# Substitutions in a minibinder against a fibronectin type III-like domain

The target was a fibronectin type III-like domain-containing protein from Bacteroidota.

Target sequence: MYPFGYGLSYTTFAYSNLKVYPDTIQPDGKVTVSVDVKNTGKRDGQDVVQLYLRDVYSSVTTPRKNLKGFSRVSIKAGDTKTVTFELTSDELSLWNRQMKNVVEPGDFVVMVGSNSANLTLKKKFTVIGQ

Starting minibinder: NHFMSKDEMLDMLQGMTEKLKRMLRRARRALKNDGKYKKRIRIIIMYIQMMIQMLERMMEYILNQ

A model of the two together, with the target as the first chain:
């Protein structure tokens, strides 16, 4: 018997309503990410929502995407739950070429989905410089 | 079988990551408030972030198998 959450799901899930707010922050600010996850099947089930981040204009080696969070959620058949993540300097900072730990001004793309190969919901926020 | 499941490994790695993030926040506050040990505090921050990045890569690998 496979335990629920072993990477197999006996139901299906749909993602919608990706929100990233505020869409502009200072380097020490916080962004909230929320997404709705609906169980579109006929059985109760569990989904693992993954959040990835891309720093569009990084001053160092450009990342393709980096896992920054995941959340396991149990959803009854036909129900929808809202999953949230918070992004702060914990998730946004990098070591620049001057060996300083900074959150650089620029655009970041938040990507959400069920796995790293299927990140269909994307939304941008901006860190502004001083 | 006494091997850790994927879920158990992910829970452990996520917990370690959250602990390291708390340590990172404390180290950053110390850097702001105290110039005397600035070089040492920066090194600590660097190691904490390297560990967080390693844990994130491990969790990504496990999540997508």
């Amino acid at each position: 018997m496979y335990p629920f959450g072993y990477g197999l799901s006996y139901t299906t899930f749909a993602y919608s309503n990706l929100k990233v707010y505020p869409d502009t922050i200072q380097p020490d600010g916080k962004v909230t990410v929320s997404v709705d996850v609906k169980n579109t099947g006929k059985r109760d089930g569990q989904d693992v929502v993954q959040l990835y981040l891309r720093d569009v204009y990084s001053s160092v080696t450009t990342p393709r995407k980096n896992l920054k969070g995941f959340s396991r959620v149990s959803i009854k058949a036909g129900d929808t739950k809202t999953v949230t993540f918070e992004l702060t300097s914990d998730e946004l900072s990098l070591w620049n070429r001057q060996m300083k730990n900074v959150v650089e001004p620029g655009d970041f793309v938040v990507m959400v989905g069920s796995n790293s190969a299927n990140l269909t919901l994307k939304k941008k926020f901006t860190v502004i410089g001083q | 079988n006494h091997f850790m499941s994927k879920d158990e490994m992910l829970d452990m790695l996520q917990g370690m990551t959250e602990k390291l993030k708390r340590m990172l926040r404390r180290a950053r506050r110390a850097l702001k408030n105290d110039g005397k040990y600035k070089k040492r505090i920066r090194i600590i921050i660097m190691y904490i972030q390297m560990m967080i990045q390693m844990l994130e890569r491990m969790m990504e690998y496990i999540l997508n198998q």

All structures and binding changes described here were predicted by a computational model, not measured.

## D to Y at position 11, E to Q at position 56

With D to Y at position 11 and E to Q at position 56, the modelled interface deteriorated. D11, in the binder's first helix, had formed a salt bridge with target R72, and E56, in its second, with target K68. Y11 found no steady partner and Q56 only grazed target L67 and K68. Losing either charge pair could explain the decline.

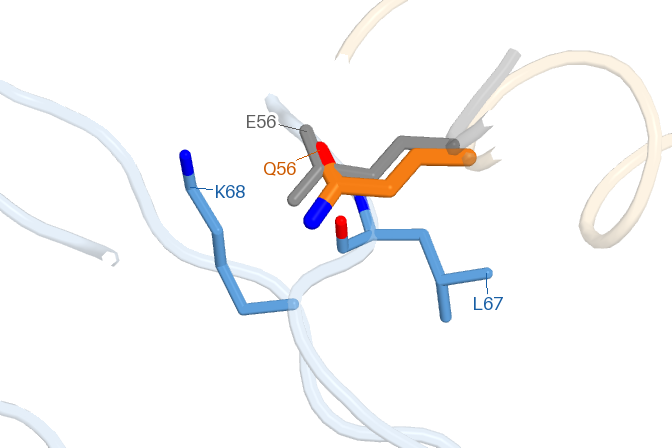
E to Q at position 56 beside target L67 and K68, with the old side chain gray, the new one orange and target residues blue. These views use one predicted model apiece and draw its polar contacts as dashes; the text goes by what most predictions agree on, which may be fewer bonds.

## D to L at position 7, M to F at position 59

D to L at position 7 and M to F at position 59 were together predicted to impair binding severely, leaving no reliable pose. Leucine could not keep D7's salt bridge to target R72, and a rigid ring may have fitted poorly where flexible M59 had rested on target F70.

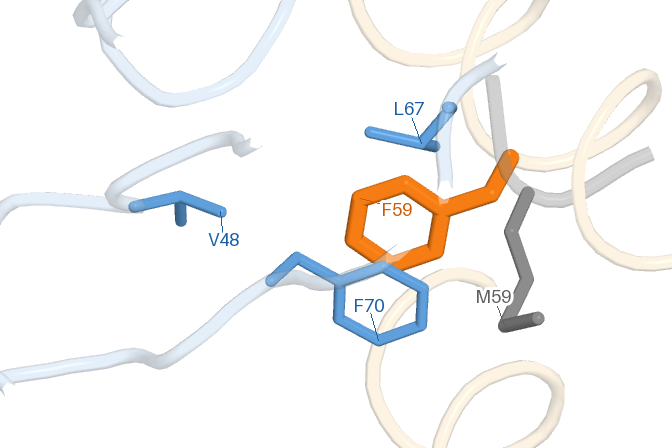
M to F at position 59, near target V48, L67 and F70.

## Q to E at position 14, E to Q at position 60

Combining Q to E at position 14 with E to Q at position 60 was predicted to destabilize the complex. E14 still lay against target F70 and gained a salt bridge to R72, but lost glutamine's hydrogen bond to the F70 backbone. Q60 packed against target Y52 and L67 as E60 had. The new charge pair apparently did not offset the other changes.

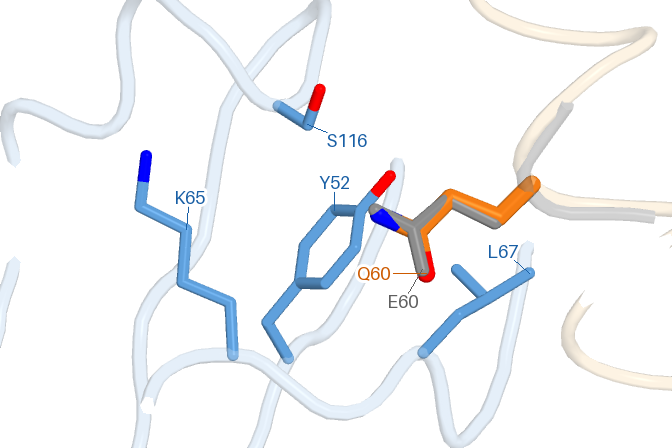
E to Q at position 60, with target Y52, K65, L67 and S116.

## D to E at position 7, Q to A at position 49

The modelled interface was about as good after D to E at position 7 and Q to A at position 49. The longer E7 kept the salt bridge to target R72 and packed against it and F4. A49 touched target W95 but gave up glutamine's hydrogen bonds to S93, W95 and N101. Either those bonds were worth little or the substitutions offset each other.

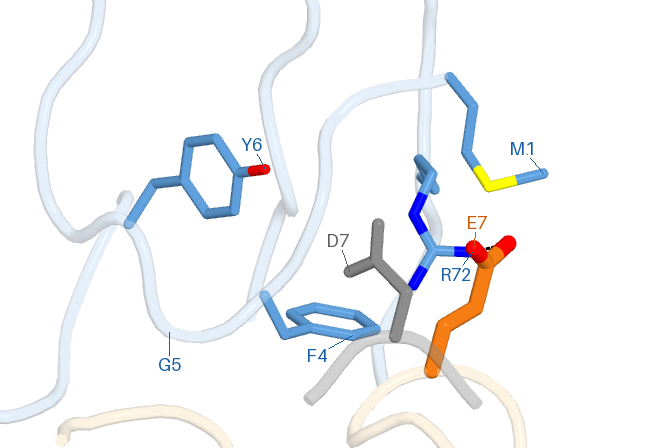
D to E at position 7, among target M1, F4, G5, Y6 and R72.

## R to T at position 28

R to T at position 28 left predicted binding essentially unchanged. From the first helix, R28 had hydrogen-bonded to target S89, S93 and N101 and formed a salt bridge with D90, whereas T28 made no lasting contact. The elaborate network seemed to contribute little overall, perhaps because immobilizing and desolvating an arginine is costly.

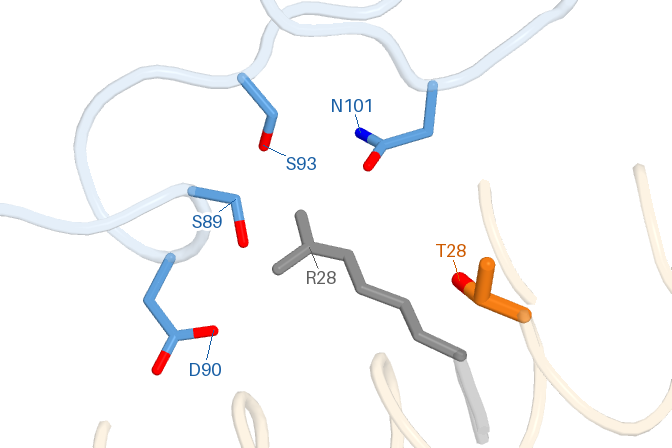
R to T at position 28, facing target S89, D90, S93 and N101.

## Q to M at position 49

The substitution Q to M at position 49 improved the modelled interface. In place of glutamine's hydrogen bonds, methionine packed from the second helix against target L94 and N101, and binder L63 gained contact with target V48. A long nonpolar side chain probably suited this partly hydrophobic patch better than an amide. This variant became the parent.

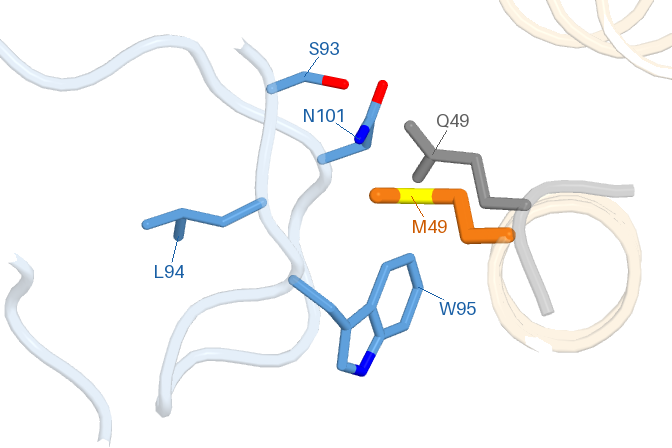
Q to M at position 49, beside target S93, L94, W95 and N101.

## R to E at position 28, E to K at position 60

Two charge reversals, R to E at position 28 and E to K at position 60, were predicted to destabilize the complex greatly. No dependable pose emerged. Judging from the parent, E28 would have faced target D90 and K60 would have approached target K65, so repulsion was plausible at either site.

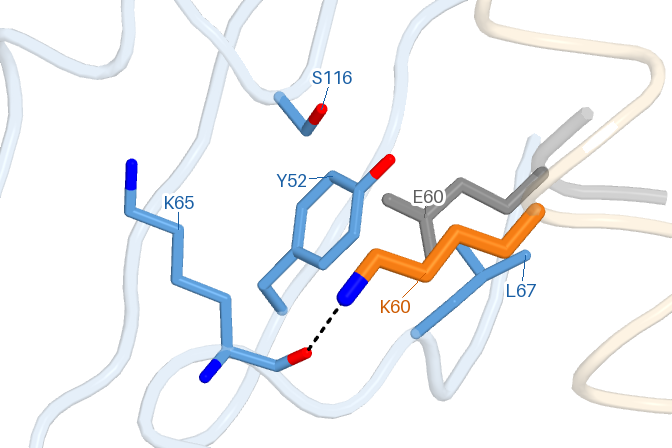
E to K at position 60, near target Y52, K65, L67 and S116.

## L to M at position 63

L to M at position 63 was predicted to impair binding. Near the end of the second helix, L63 had nestled against target V48, Q50, L67 and F70. Methionine kept the other contacts but lost V48, suggesting that leucine's branched shape filled this site better than an unbranched chain of similar size.

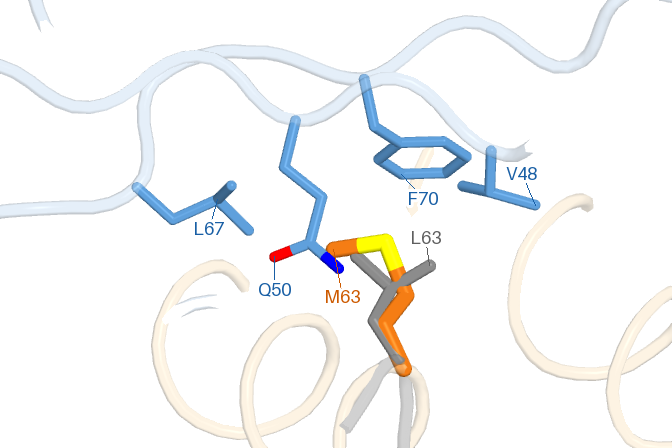
L to M at position 63, against target V48, Q50, L67 and F70.

## H to N at position 2, R to Q at position 42

H to N at position 2 with R to Q at position 42 made no appreciable difference to the modelled interface. Neither residue at position 2 engaged the target. R42 had packed on target W95 but lain near the like-charged K100; Q42 only brushed W95, M99 and K100. Any relief may have been cancelled by lost packing, or by binder K38 now lying near K100.

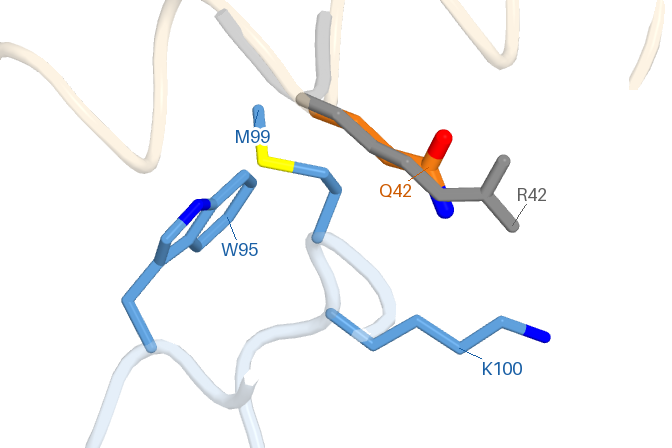
R to Q at position 42, with target W95, M99 and K100.

## R to H at position 28, N to G at position 64

After R to H at position 28 and N to G at position 64, the modelled interface deteriorated sharply and the binder's placement became uncertain. N64 had hydrogen-bonded to target Q50, Y52 and the S116 backbone, which a residue without a side chain could not reproduce. Since R28 had proved replaceable, glycine was the likelier cause, although it was not tested alone.

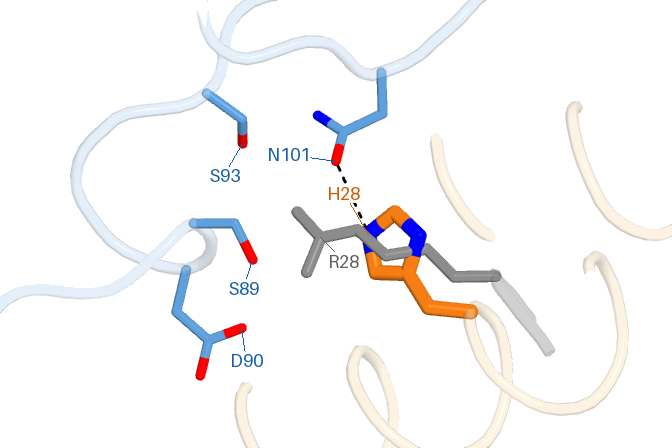
R to H at position 28, opposite target S89, D90, S93 and N101.

## K to H at position 21, Q to W at position 65

The variant carrying K to H at position 21 and Q to W at position 65 was predicted to destabilize the complex. Shorter and mostly uncharged, H21 still touched target D90 but lost lysine's salt bridge to E91, a plausible source of the decline. The terminal Q65 had scarcely reached target F4, and tryptophan found no stable contact.

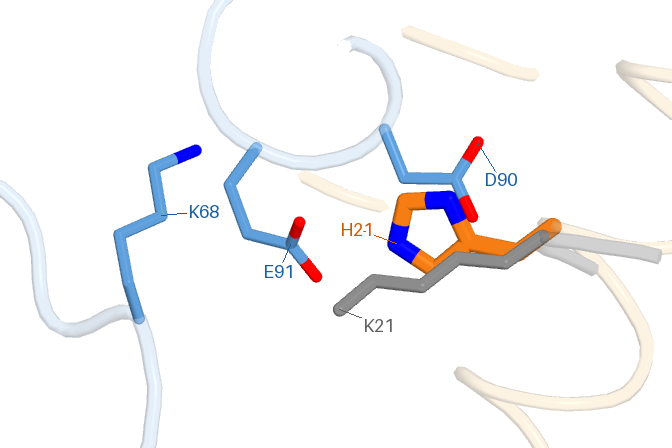
K to H at position 21, near target K68, D90 and E91.

## M to Q at position 46, E to K at position 56

Predicted binding was badly impaired by M to Q at position 46 together with E to K at position 56, and no credible pose remained. The first put a polar amide where methionine had packed on target W95. The second replaced the acidic partner of target K68 with a like charge. Either could have been damaging.

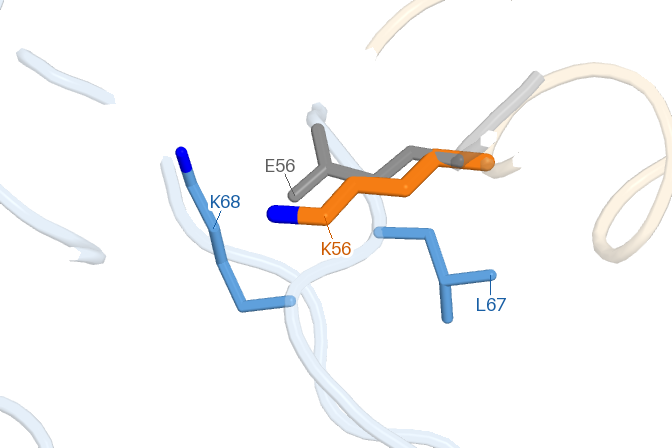
E to K at position 56, beside target L67 and K68.

## M to E at position 49, E to F at position 56

The modelled interface deteriorated with M to E at position 49 and E to F at position 56. E49 hydrogen-bonded to target W95 and N101 but gave up packing on L94. F56 lay against target L67 and K68 without a salt bridge, and some first-helix contacts also slipped. Both residues made contacts, but apparently less useful ones than those they replaced.

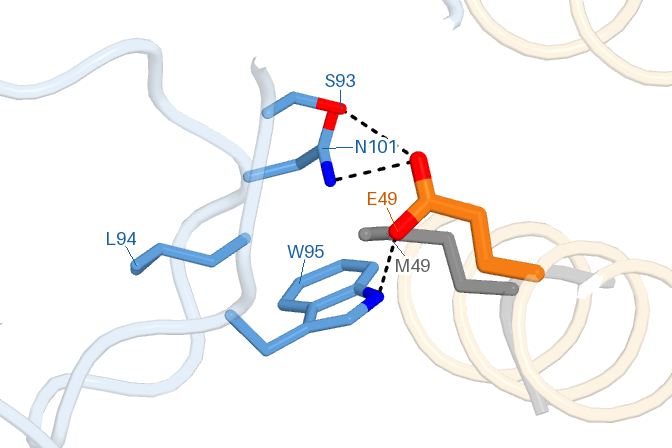
M to E at position 49, with target S93, L94, W95 and N101.

## K to I at position 6, K to E at position 38

K to I at position 6 and K to E at position 38 were jointly predicted to stabilize the complex. Neither lysine had made steady contact. Binder I6 now packed on target Y6, while E38 remained free. Binder R42 also gained packing on target K100, and M49 on W95. The new nonpolar contact, less positive charge near K100, or both may have helped. The parent now carried both substitutions alongside M49.

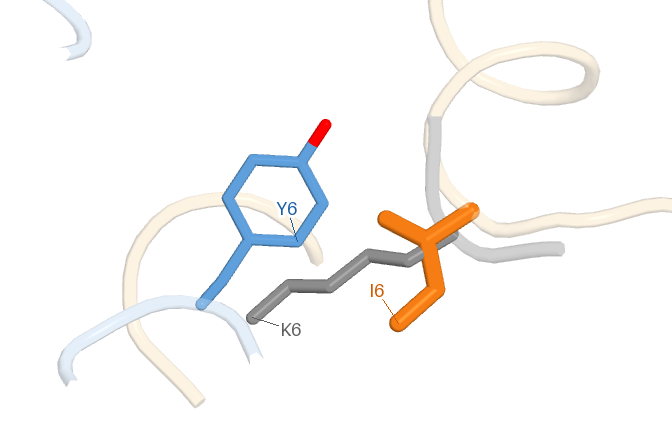
K to I at binder position 6, next to target Y6.

## N to R at position 33

Predicted binding held roughly level with N to R at position 33. Neither side chain engaged the target from this late position in the first helix, which probably explained the tolerance, although binder M49 lost its contact with target W95.

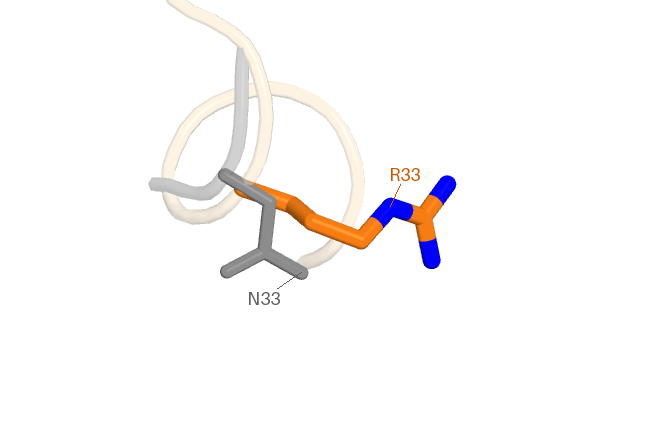
N to R at position 33, with no target residue close enough to be drawn.

## L to T at position 63

L to T at position 63 was predicted to destabilize the complex severely, with no trustworthy pose. In this parent, leucine had contacted target Y6, V48, Q50, L67 and F70. Smaller and more polar, threonine probably could not fill that largely hydrophobic site.

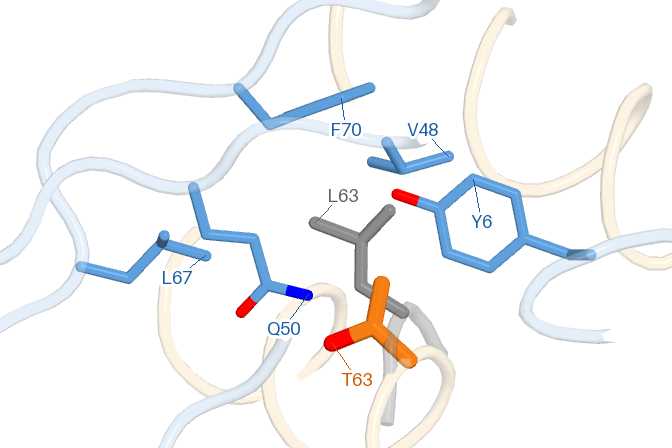
L to T at position 63, among target Y6, V48, Q50, L67 and F70.

## R to N at position 28, E to A at position 60

Pairing R to N at position 28 with E to A at position 60 was predicted to improve binding. N28 abandoned the arginine's network and only skimmed target N101, while A60 kept contact with target L67 but not Y52. These reduced contacts did not explain the gain. Alanine may have favored the helix or spared the cost of desolvating a charge, but neither substitution was isolated. This variant replaced the parent.

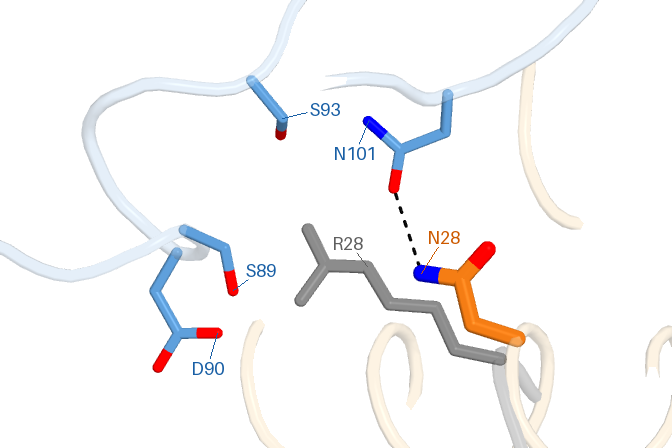
R to N at position 28, facing target S89, D90, S93 and N101.

## L to Q at position 63

With L to Q at position 63, the modelled interface deteriorated drastically and no pose could be assigned with confidence. Leucine had packed against target Q50, L67 and F70. Glutamine was long enough to reach them, so its polarity was the likely problem.

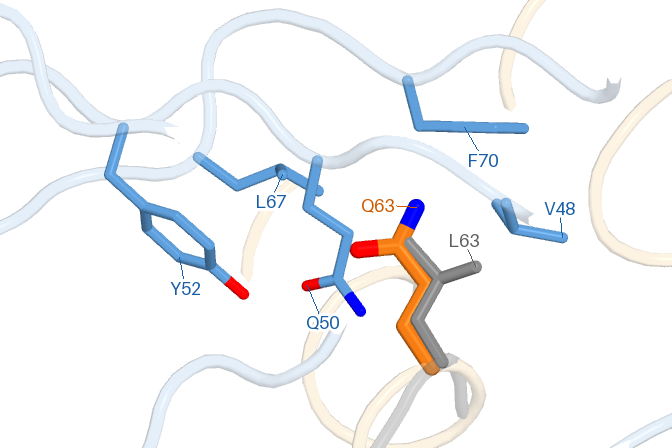
L to Q at position 63, laid onto the parent's pose beside target V48, Q50, Y52, L67 and F70.

## The resulting design and the target's preferences

The best design carried I6, N28, E38, M49 and A60. Its interface was confidently modelled, and it was predicted to bind far better than the starting minibinder.

Final sequence: NHFMSIDEMLDMLQGMTEKLKRMLRRANRALKNDGKYEKRIRIIIMYIMMMIQMLERMMAYILNQ

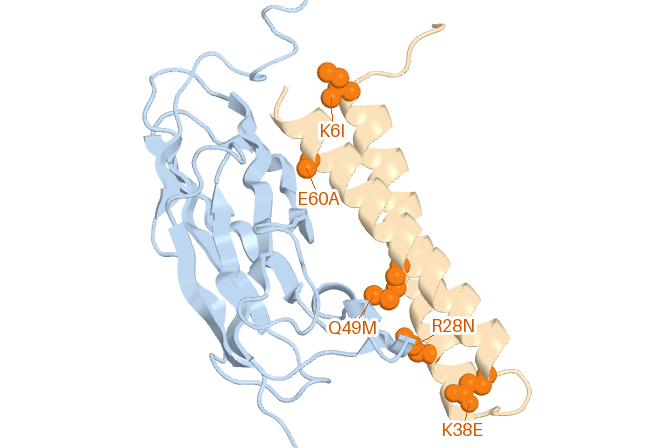
The final complex, with the target pale blue, the binder pale orange and side chains that differ from the start as orange spheres.

The predictions favored nonpolar side chains on two target patches. Around target L67 and F70, binder position 63 needed leucine: methionine was poorer, and threonine and glutamine far poorer. Binder L10, Q14, M59 and A60 completed that surface. Around target L94 and W95, methionine was preferred at binder position 49, accompanied by I45 and M46.

The favored designs also kept complementary polar groups: binder D7 against target R72, E56 against K68, K21 and R25 against the acidic D90 and E91, and N64 hydrogen-bonded to Q50, Y52 and S116. Support for these was less direct, since they were changed only in pairs or not at all. The same caution applied to the benefits of I6, N28, E38 and A60.

The predictions argued against polar residues at position 63 and, more tentatively, against removing the acid at 56, shortening 64 to glycine or introducing charges that matched nearby target residues. Extensive hydrogen bonding was no guarantee of better predicted binding: the arginine at 28 was dispensable, and at 49 nonpolar packing was preferred.